Student: Which surface of the target does the binder cover? The target is an RRM domain-containing protein from melanogaster subgroup flies, and the binder is an 89-residue minibinder.

Target: MPVNNISGIKLSSGPTHLRSRILVRNLPTCTRHELARLCIPFGEILGSLVLGNHGFIQFARESDAKTAIQILDQSIFKSKLILVSSASFRSLRENNITFGPAGGA

Starting binder: QSRSEKKAIKEIIEYLEKILKEFGKNREEFEKYVNQFEKFVMKRFGKDEKARRALLFLIVQLRQAKNEKELKNVVKKLIKYIKQAAKDQ

The two are predicted to dock like this:
Amino acid sequence: MPVNNISGIKLSSGPTHLRSRILVRNLPTCTRHELARLCIPFGEILGSLVLGNHGFIQFARESDAKTAIQILDQSIFKSKLILVSSASFRSLRENNITFGPAGGA
Amino acid sequence: QSRSEKKAIKEIIEYLEKILKEFGKNREEFEKYVNQFEKFVMKRFGKDEKARRALLFLIVQLRQAKNEKELKNVVKKLIKYIKQAAKDQ
């Protein structure tokens, strides 16, 4: 299973700047395509990943990711309040998000 | 001069205050002010495609707010975004 992919683009191989990637928490049940559609208004998307109640969007540009965080954080999506922040290494660790195949989350 | 920017922001705040006032009180007036607000901001910022799309998203959130807490959060985002967008012009 390609743990590091967003819409077929490897997370580690994309425009690689973690500041261009957002983390969505408290994500309701949705497909990676539905998550991508929510984020398309903010700029070019290189990838979308849904992992349980967490989502990731890789933007092409950091400025688009910043705008998406500003607008989408604490917004309503599918009747749930979603939380949106930068998908930094620190943010992933603080939210216990791992991408590995080792039986962890 | 920044006088034009300050006047535009003042008008935007006045629209948002009317929207807050009519929420939960008179749905017809609420929608009327939201429609007027939309036209005003699209005239001012609509040529910037990213600004237009972000503002449209927030305006949808205004219409979908279920309570005053949600509405105030969207209003806060609108004010912050518009101030930033006005500086960039």

Tutor: Its third and fourth helices lie across two target helices, around Phe42 and Ile71, and the strand holding target Ile76. Every structure and effect we discuss is computed, not measured. Each variant is compared with the reference, the best design so far.

Student: Take R3G with A54I. Binder Arg3 has no steady target contact, and Ala54 grazes target Phe42 and Ile71. Is the prediction better, worse or a tie?

Tutor: Better, so this becomes the reference. Ile54 packs against both residues, while Gly3 makes no lasting contact. The larger side chain probably fills a hydrophobic gap, though the mutations are only seen together.

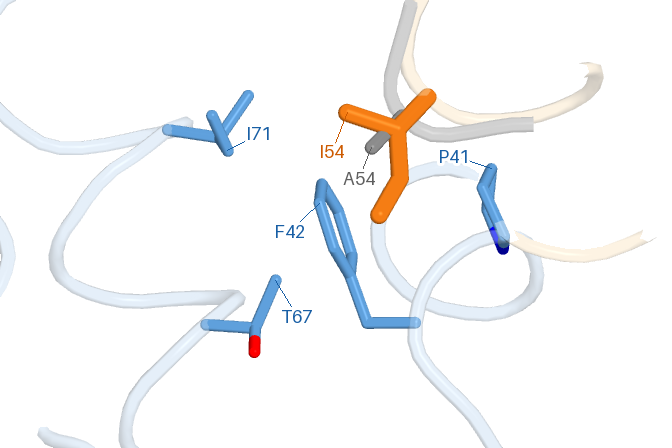
A54I beside target Phe42 and Ile71, with the old side chain gray, the new one orange and target residues blue. Each close-up shows one of several predicted models, with close polar atoms joined by dashes; some don't hold up in repeat predictions, and the text doesn't count them.

Student: Binder Gln61 rests on target Ser75 and hydrogen-bonds to the Ile76 backbone; Asn73 bonds to the target's Gln74 backbone. With Q61I and N73S, is the binder predicted to attach better?

Tutor: No, far less well. Ile61 loses steady contact, and Ser73 only brushes target Gln74. Isoleucine's side chain cannot hydrogen-bond and serine is short, so the lost links to that strand may explain it.

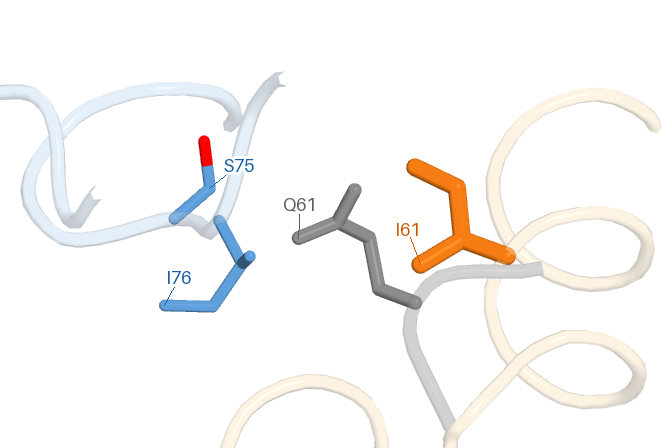
Q61I near target Ser75 and Ile76.

Student: Does predicted binding survive Q61N with Y81N intact? Binder Gln61 holds that strand, and Tyr81 lies against target Ile71.

Tutor: No, it weakens. Asn61 keeps the backbone bond and packs on target Ile76, but Asn81 hardly reaches Ile71, and binder Gln84 loses its hydrogen bond to target Gln70. Losing the ring's hydrophobic cover is a plausible cause.

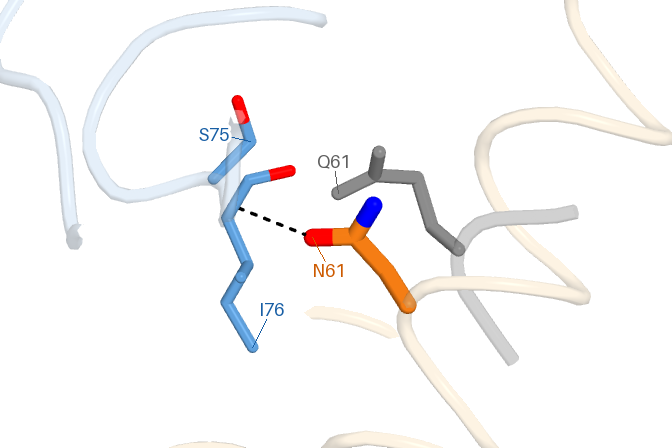
Q61N near target Ser75 and Ile76.

Student: Binder Lys50 forms a salt bridge with target Asp64, and Arg53 leans on target Pro41. Does K50E with R53Q enhance predicted binding?

Tutor: No, it reduces it sharply. Gln53 still meets target Pro41, but Glu50 merely skims that proline and the salt bridge is gone. A negative charge near target Asp64 probably hurts.

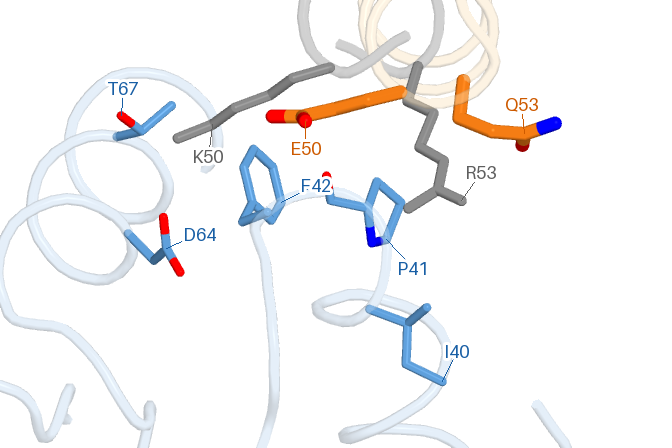
K50E and R53Q near target Pro41, Phe42 and Asp64.

Student: Would K50E, E70R and Q84V be a predicted gain or loss? Binder Lys50 has its salt bridge, Glu70 grazes target Ile76 and Leu81, and Gln84 bonds to target Gln70.

Tutor: A large loss, with no reliable placement of the binder, so new contacts are unknown. Glu50 cannot pair with an aspartate, and valine's side chain cannot hydrogen-bond; either may contribute.

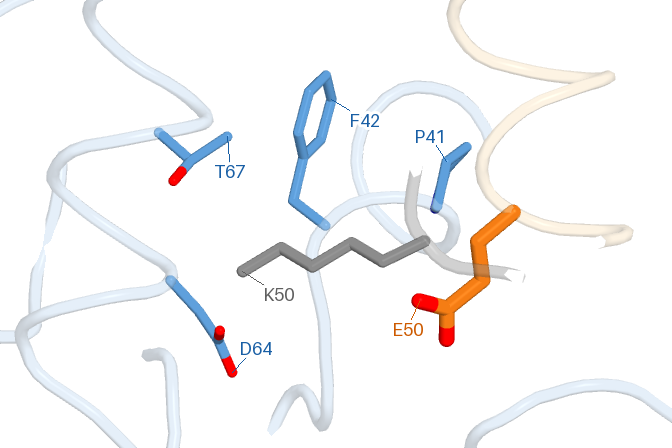
K50E near target Phe42 and Asp64.

Student: How would you tag the prediction for I54N, F57Y and Q61K? Binder Ile54 covers target Phe42 and Ile71, Phe57 sits against Ile71, Leu72 and Ser75, and Gln61 holds the strand.

Tutor: Much worse, and the binder's position is uncertain. Adding polar groups to a hydrophobic patch while replacing the strand-binding amide probably disrupts the interface, but no single mutation can be blamed.

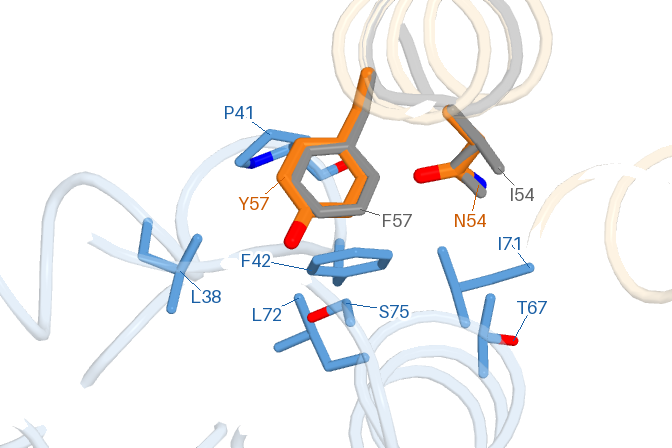
F57Y and I54N, laid onto the reference pose, near target Phe42, Ile71 and Leu72.

Student: What about F57Y with A65K? Binder Phe57 has those same partners, and Ala65, in a loop, has none. Is attachment expected to improve?

Tutor: No, it is far poorer. Tyr57 packs on target Leu38, Ile71 and Leu72 and hydrogen-bonds to Ser75, while Lys65 bonds to the target's Gln74 backbone. These contacts look helpful and don't explain the drop. Burying the hydroxyl may be costly, or Lys65 may be responsible.

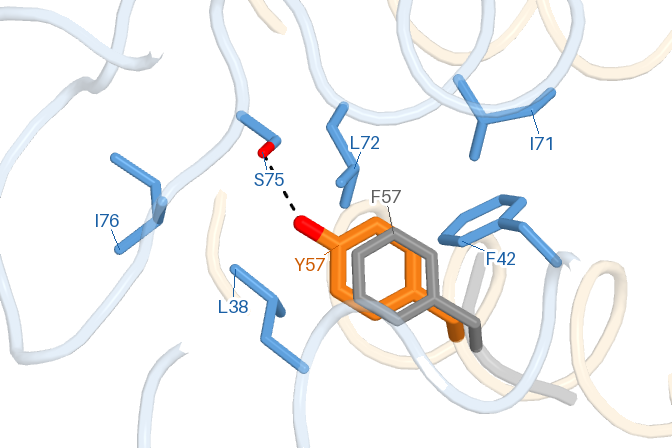
F57Y among target Leu38, Ile71, Leu72 and Ser75.

Student: Now F57G with A65G, replacing that same packed ring and free alanine. Does modelled binding stay intact?

Tutor: No, it weakens greatly, and no dependable pose emerges. Glycine removes the ring from the hydrophobic patch and tends to destabilize helices, both likely costs at binder position 57.

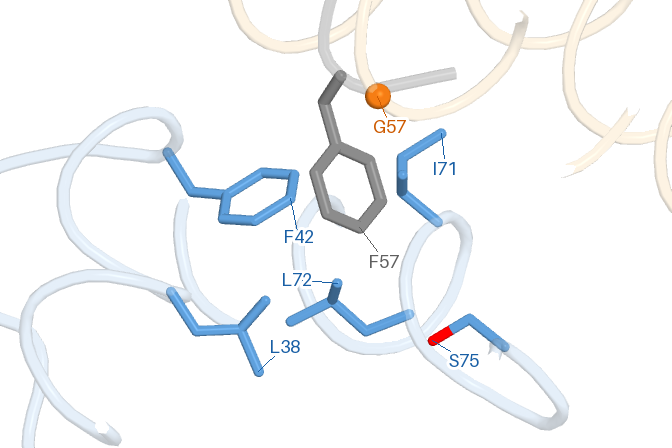
F57G near target Phe42, Ile71 and Leu72.

Student: Binder Glu11 has no steady partner, and Gln64 just brushes target Ile76. Is E11D with Q64L predicted to enhance binding?

Tutor: Yes, greatly, and this is the new reference. Leu64 packs against target Ile76, while Asp11 stays out of the interface. Matching one hydrophobic side chain with another is the likely benefit, although Q64L is not seen alone.

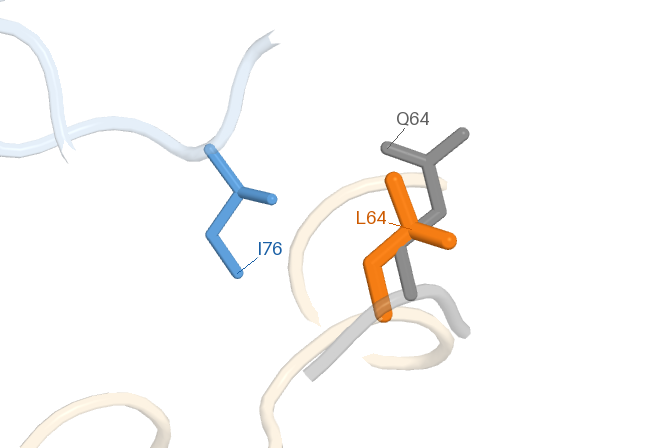
Q64L beside target Ile76.

Student: Binder Ile54 covers target Phe42 and Ile71. Binder Lys77 lies on Ile71 and hydrogen-bonds to the backbone of target Ile71 and Asp73. Is I54E with K77E an expected gain or loss?

Tutor: A heavy loss, without a trustworthy pose. Glu54 would put charge on a hydrophobic surface, and Glu77 cannot donate hydrogen bonds to backbone carbonyls. Either could be enough.

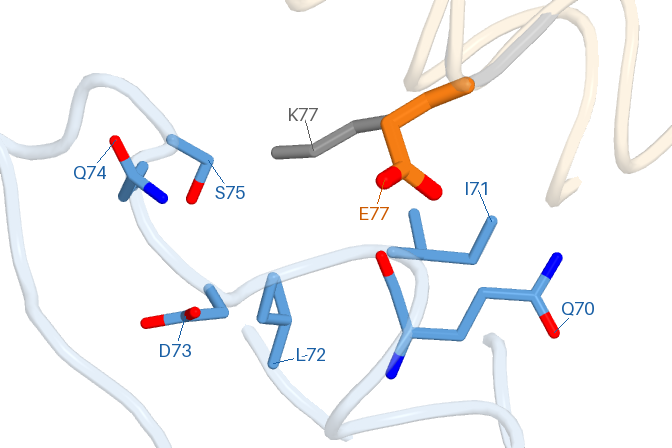
K77E, laid onto the reference pose, near target Ile71 and Asp73.

Student: Neither binder Lys18 nor Asp88 has a steady target contact. Which tag does the prediction give K18R with D88A?

Tutor: A tie, so the reference stays. Neither new residue engages the target, which probably explains it. Binder Lys66 and Glu70 lose contacts with target Ser79 and Leu81, at no evident cost.

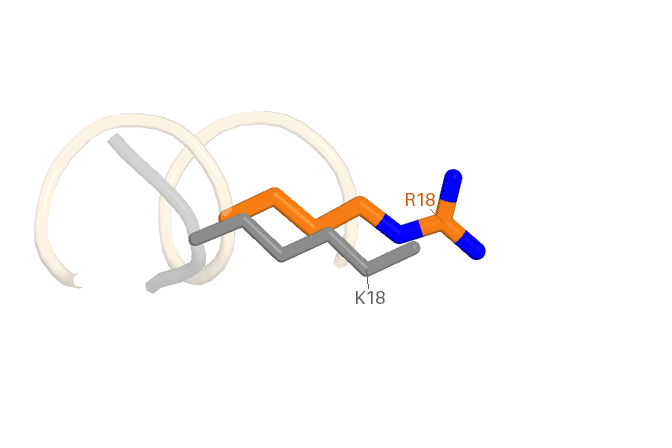
K18R, with no target residue close enough to draw.

Student: Binder Leu64 packs on target Ile76, Lys77 bonds to the target backbone, and Lys80 rests on target Gln70. After L64V, K77Y and K80H, does the modelled binder attach better?

Tutor: No, much less well, and it cannot be placed with confidence. Valine has less reach, and neither ring mimics a flexible lysine. Losing the Lys77 bonds is one candidate explanation.

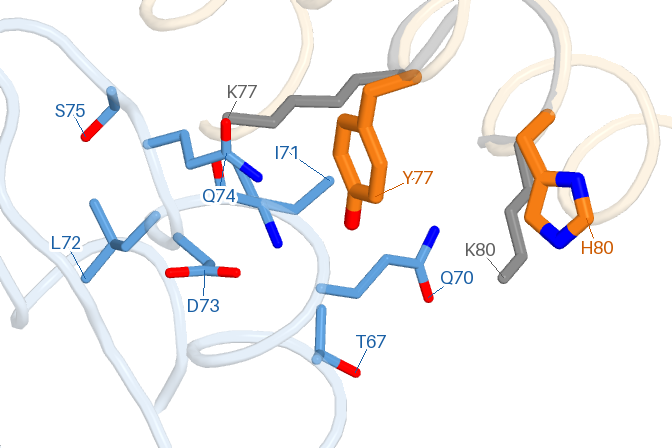
K77Y and K80H, laid onto the reference pose, near target Gln70, Ile71 and Asp73.

Student: Binder Gln61 now packs on target Ser75 and Ile76 besides making its backbone bond, and Glu70 touches target Leu81. Does predicted binding come through Q61Y with E70M intact?

Tutor: No, it falls steeply. Tyr61 keeps a bond to the target's Ile76 backbone and Met70 packs on that residue, but binder Leu64 loses Ile76 and Phe57 loses target Ser75. The bulky ring may disturb its neighbours' fit; the bond alone seems insufficient.

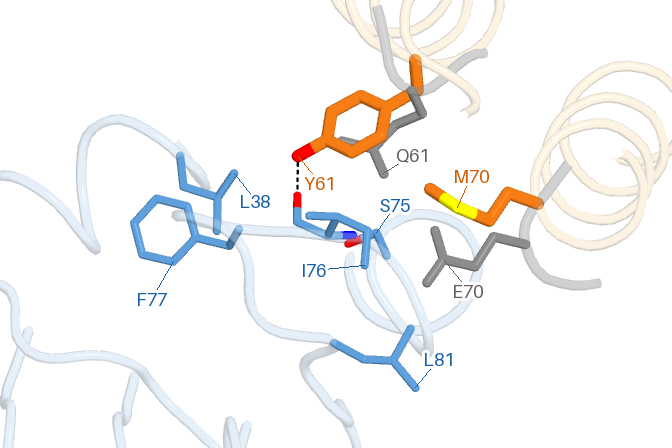
Q61Y and E70M near target Ser75, Ile76 and Leu81.

Student: Binder Arg53 leans on target Pro41, and Lys77 reaches the backbone of target Ile71 and Asp73. Does R53K with K77H enhance computed binding?

Tutor: No, it reduces it severely, leaving the pose unresolved. R53K is chemically mild, so I suspect histidine, which is shorter than lysine and mostly uncharged. Every variant replacing Lys77 fares badly, though always with other mutations present.

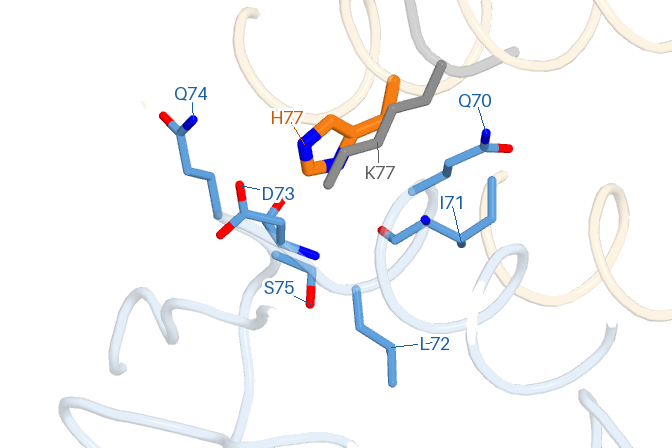
K77H near target Ile71 and Asp73.

Student: Binder Lys66 bonds to the backbone of target Ser79, and Tyr81 covers target Ile71. Would K66T with Y81N be a predicted gain or loss?

Tutor: A large loss. Thr66 has no steady contact, Asn81 scarcely meets target Ile71, and binder Lys50 and Lys80 lose their packing on target Phe42 and Gln70. The Lys66 bond also vanishes in the tied variant, so Y81N seems the likelier cause.

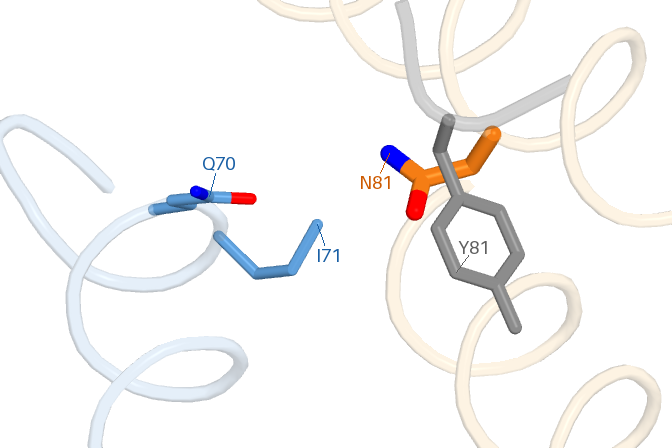
Y81N near target Gln70 and Ile71.

Student: Binder Gln61 holds target Ser75 and Ile76, and Tyr81 lies on target Ile71. Is Q61D with Y81I predicted to be better, worse or tied?

Tutor: Far worse, with no credible pose. Aspartate is shorter than glutamine and lacks its hydrogen-bond donor, while isoleucine is hydrophobic but may not reach as the ring does. Their effects cannot be separated.

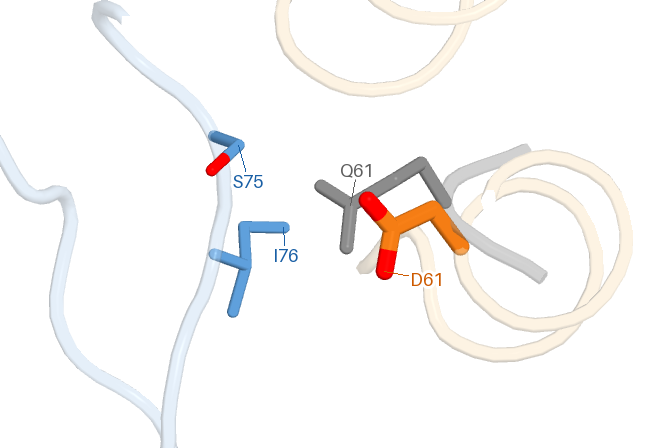
Q61D near target Ser75 and Ile76.

Student: Binder Arg53 touches target Pro41, Glu70 touches target Leu81, and Ile82 has no steady partner. With R53L, E70L and I82A, is the binder expected to attach better?

Tutor: Yes, it attaches better in the prediction and becomes the reference. Leu53 packs on target Pro41, Leu70 only grazes target Leu81, and Ala82 stays clear. Binder Lys66 again loses its bond. Leucine may suit the nonpolar proline, but the contacts don't clearly explain the gain.

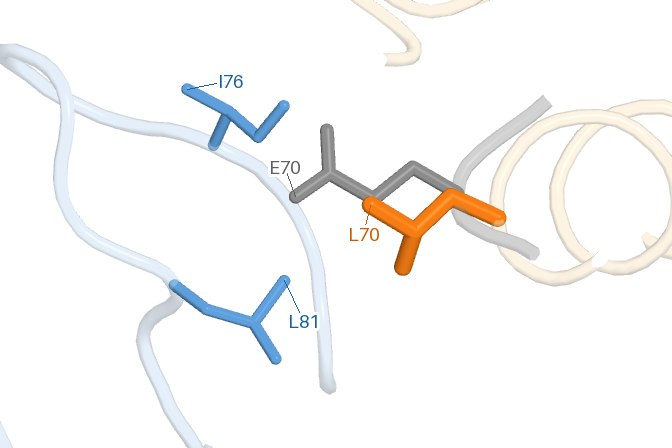
E70L near target Ile76 and Leu81.

Student: Which design is best overall?

Tutor: That one, which carries R3G, E11D, R53L, A54I, Q64L, E70L and I82A. Its predicted binding is far better than the starting design's, and its modelled interface is confident.

Final binder: QSGSEKKAIKDIIEYLEKILKEFGKNREEFEKYVNQFEKFVMKRFGKDEKARLILLFLIVQLRLAKNEKLLKNVVKKLIKYAKQAAKDQ

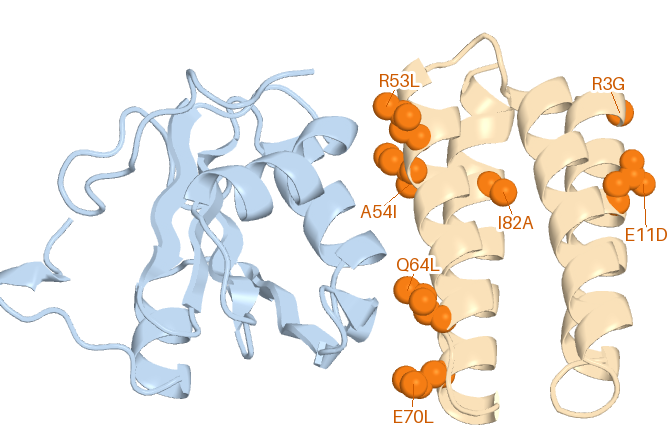
The final complex, with the target pale blue, the binder pale orange and side chains that differ from the start as orange spheres.

Student: So what does this target want from a binder?

Tutor: The predictions favor a hydrophobic centre. Binder Ile54, Phe57, Leu58 and Tyr81 surround target Ile71, with Ile54 also covering Phe42 and Phe57 reaching Leu38 and Leu72. Leucines at binder positions 53 and 64 extend that cover to target Pro41 and Ile76.

Around it, they favor long polar side chains with specific partners: binder Lys50 for target Asp64, Gln61 for the target's Ile76 backbone, and Lys77 for its Ile71 and Asp73 backbone. Binder Lys80 and Gln84 meet target Gln70.

They disfavor acids at binder positions 50, 54, 61 and 77, tyrosine or glycine at 57, smaller residues at 81, and every replacement tried for Gln61 or Lys77. Since the mutations come in groups, each preference is an inference, and an extra hydrogen bond alone does not promise better predicted binding.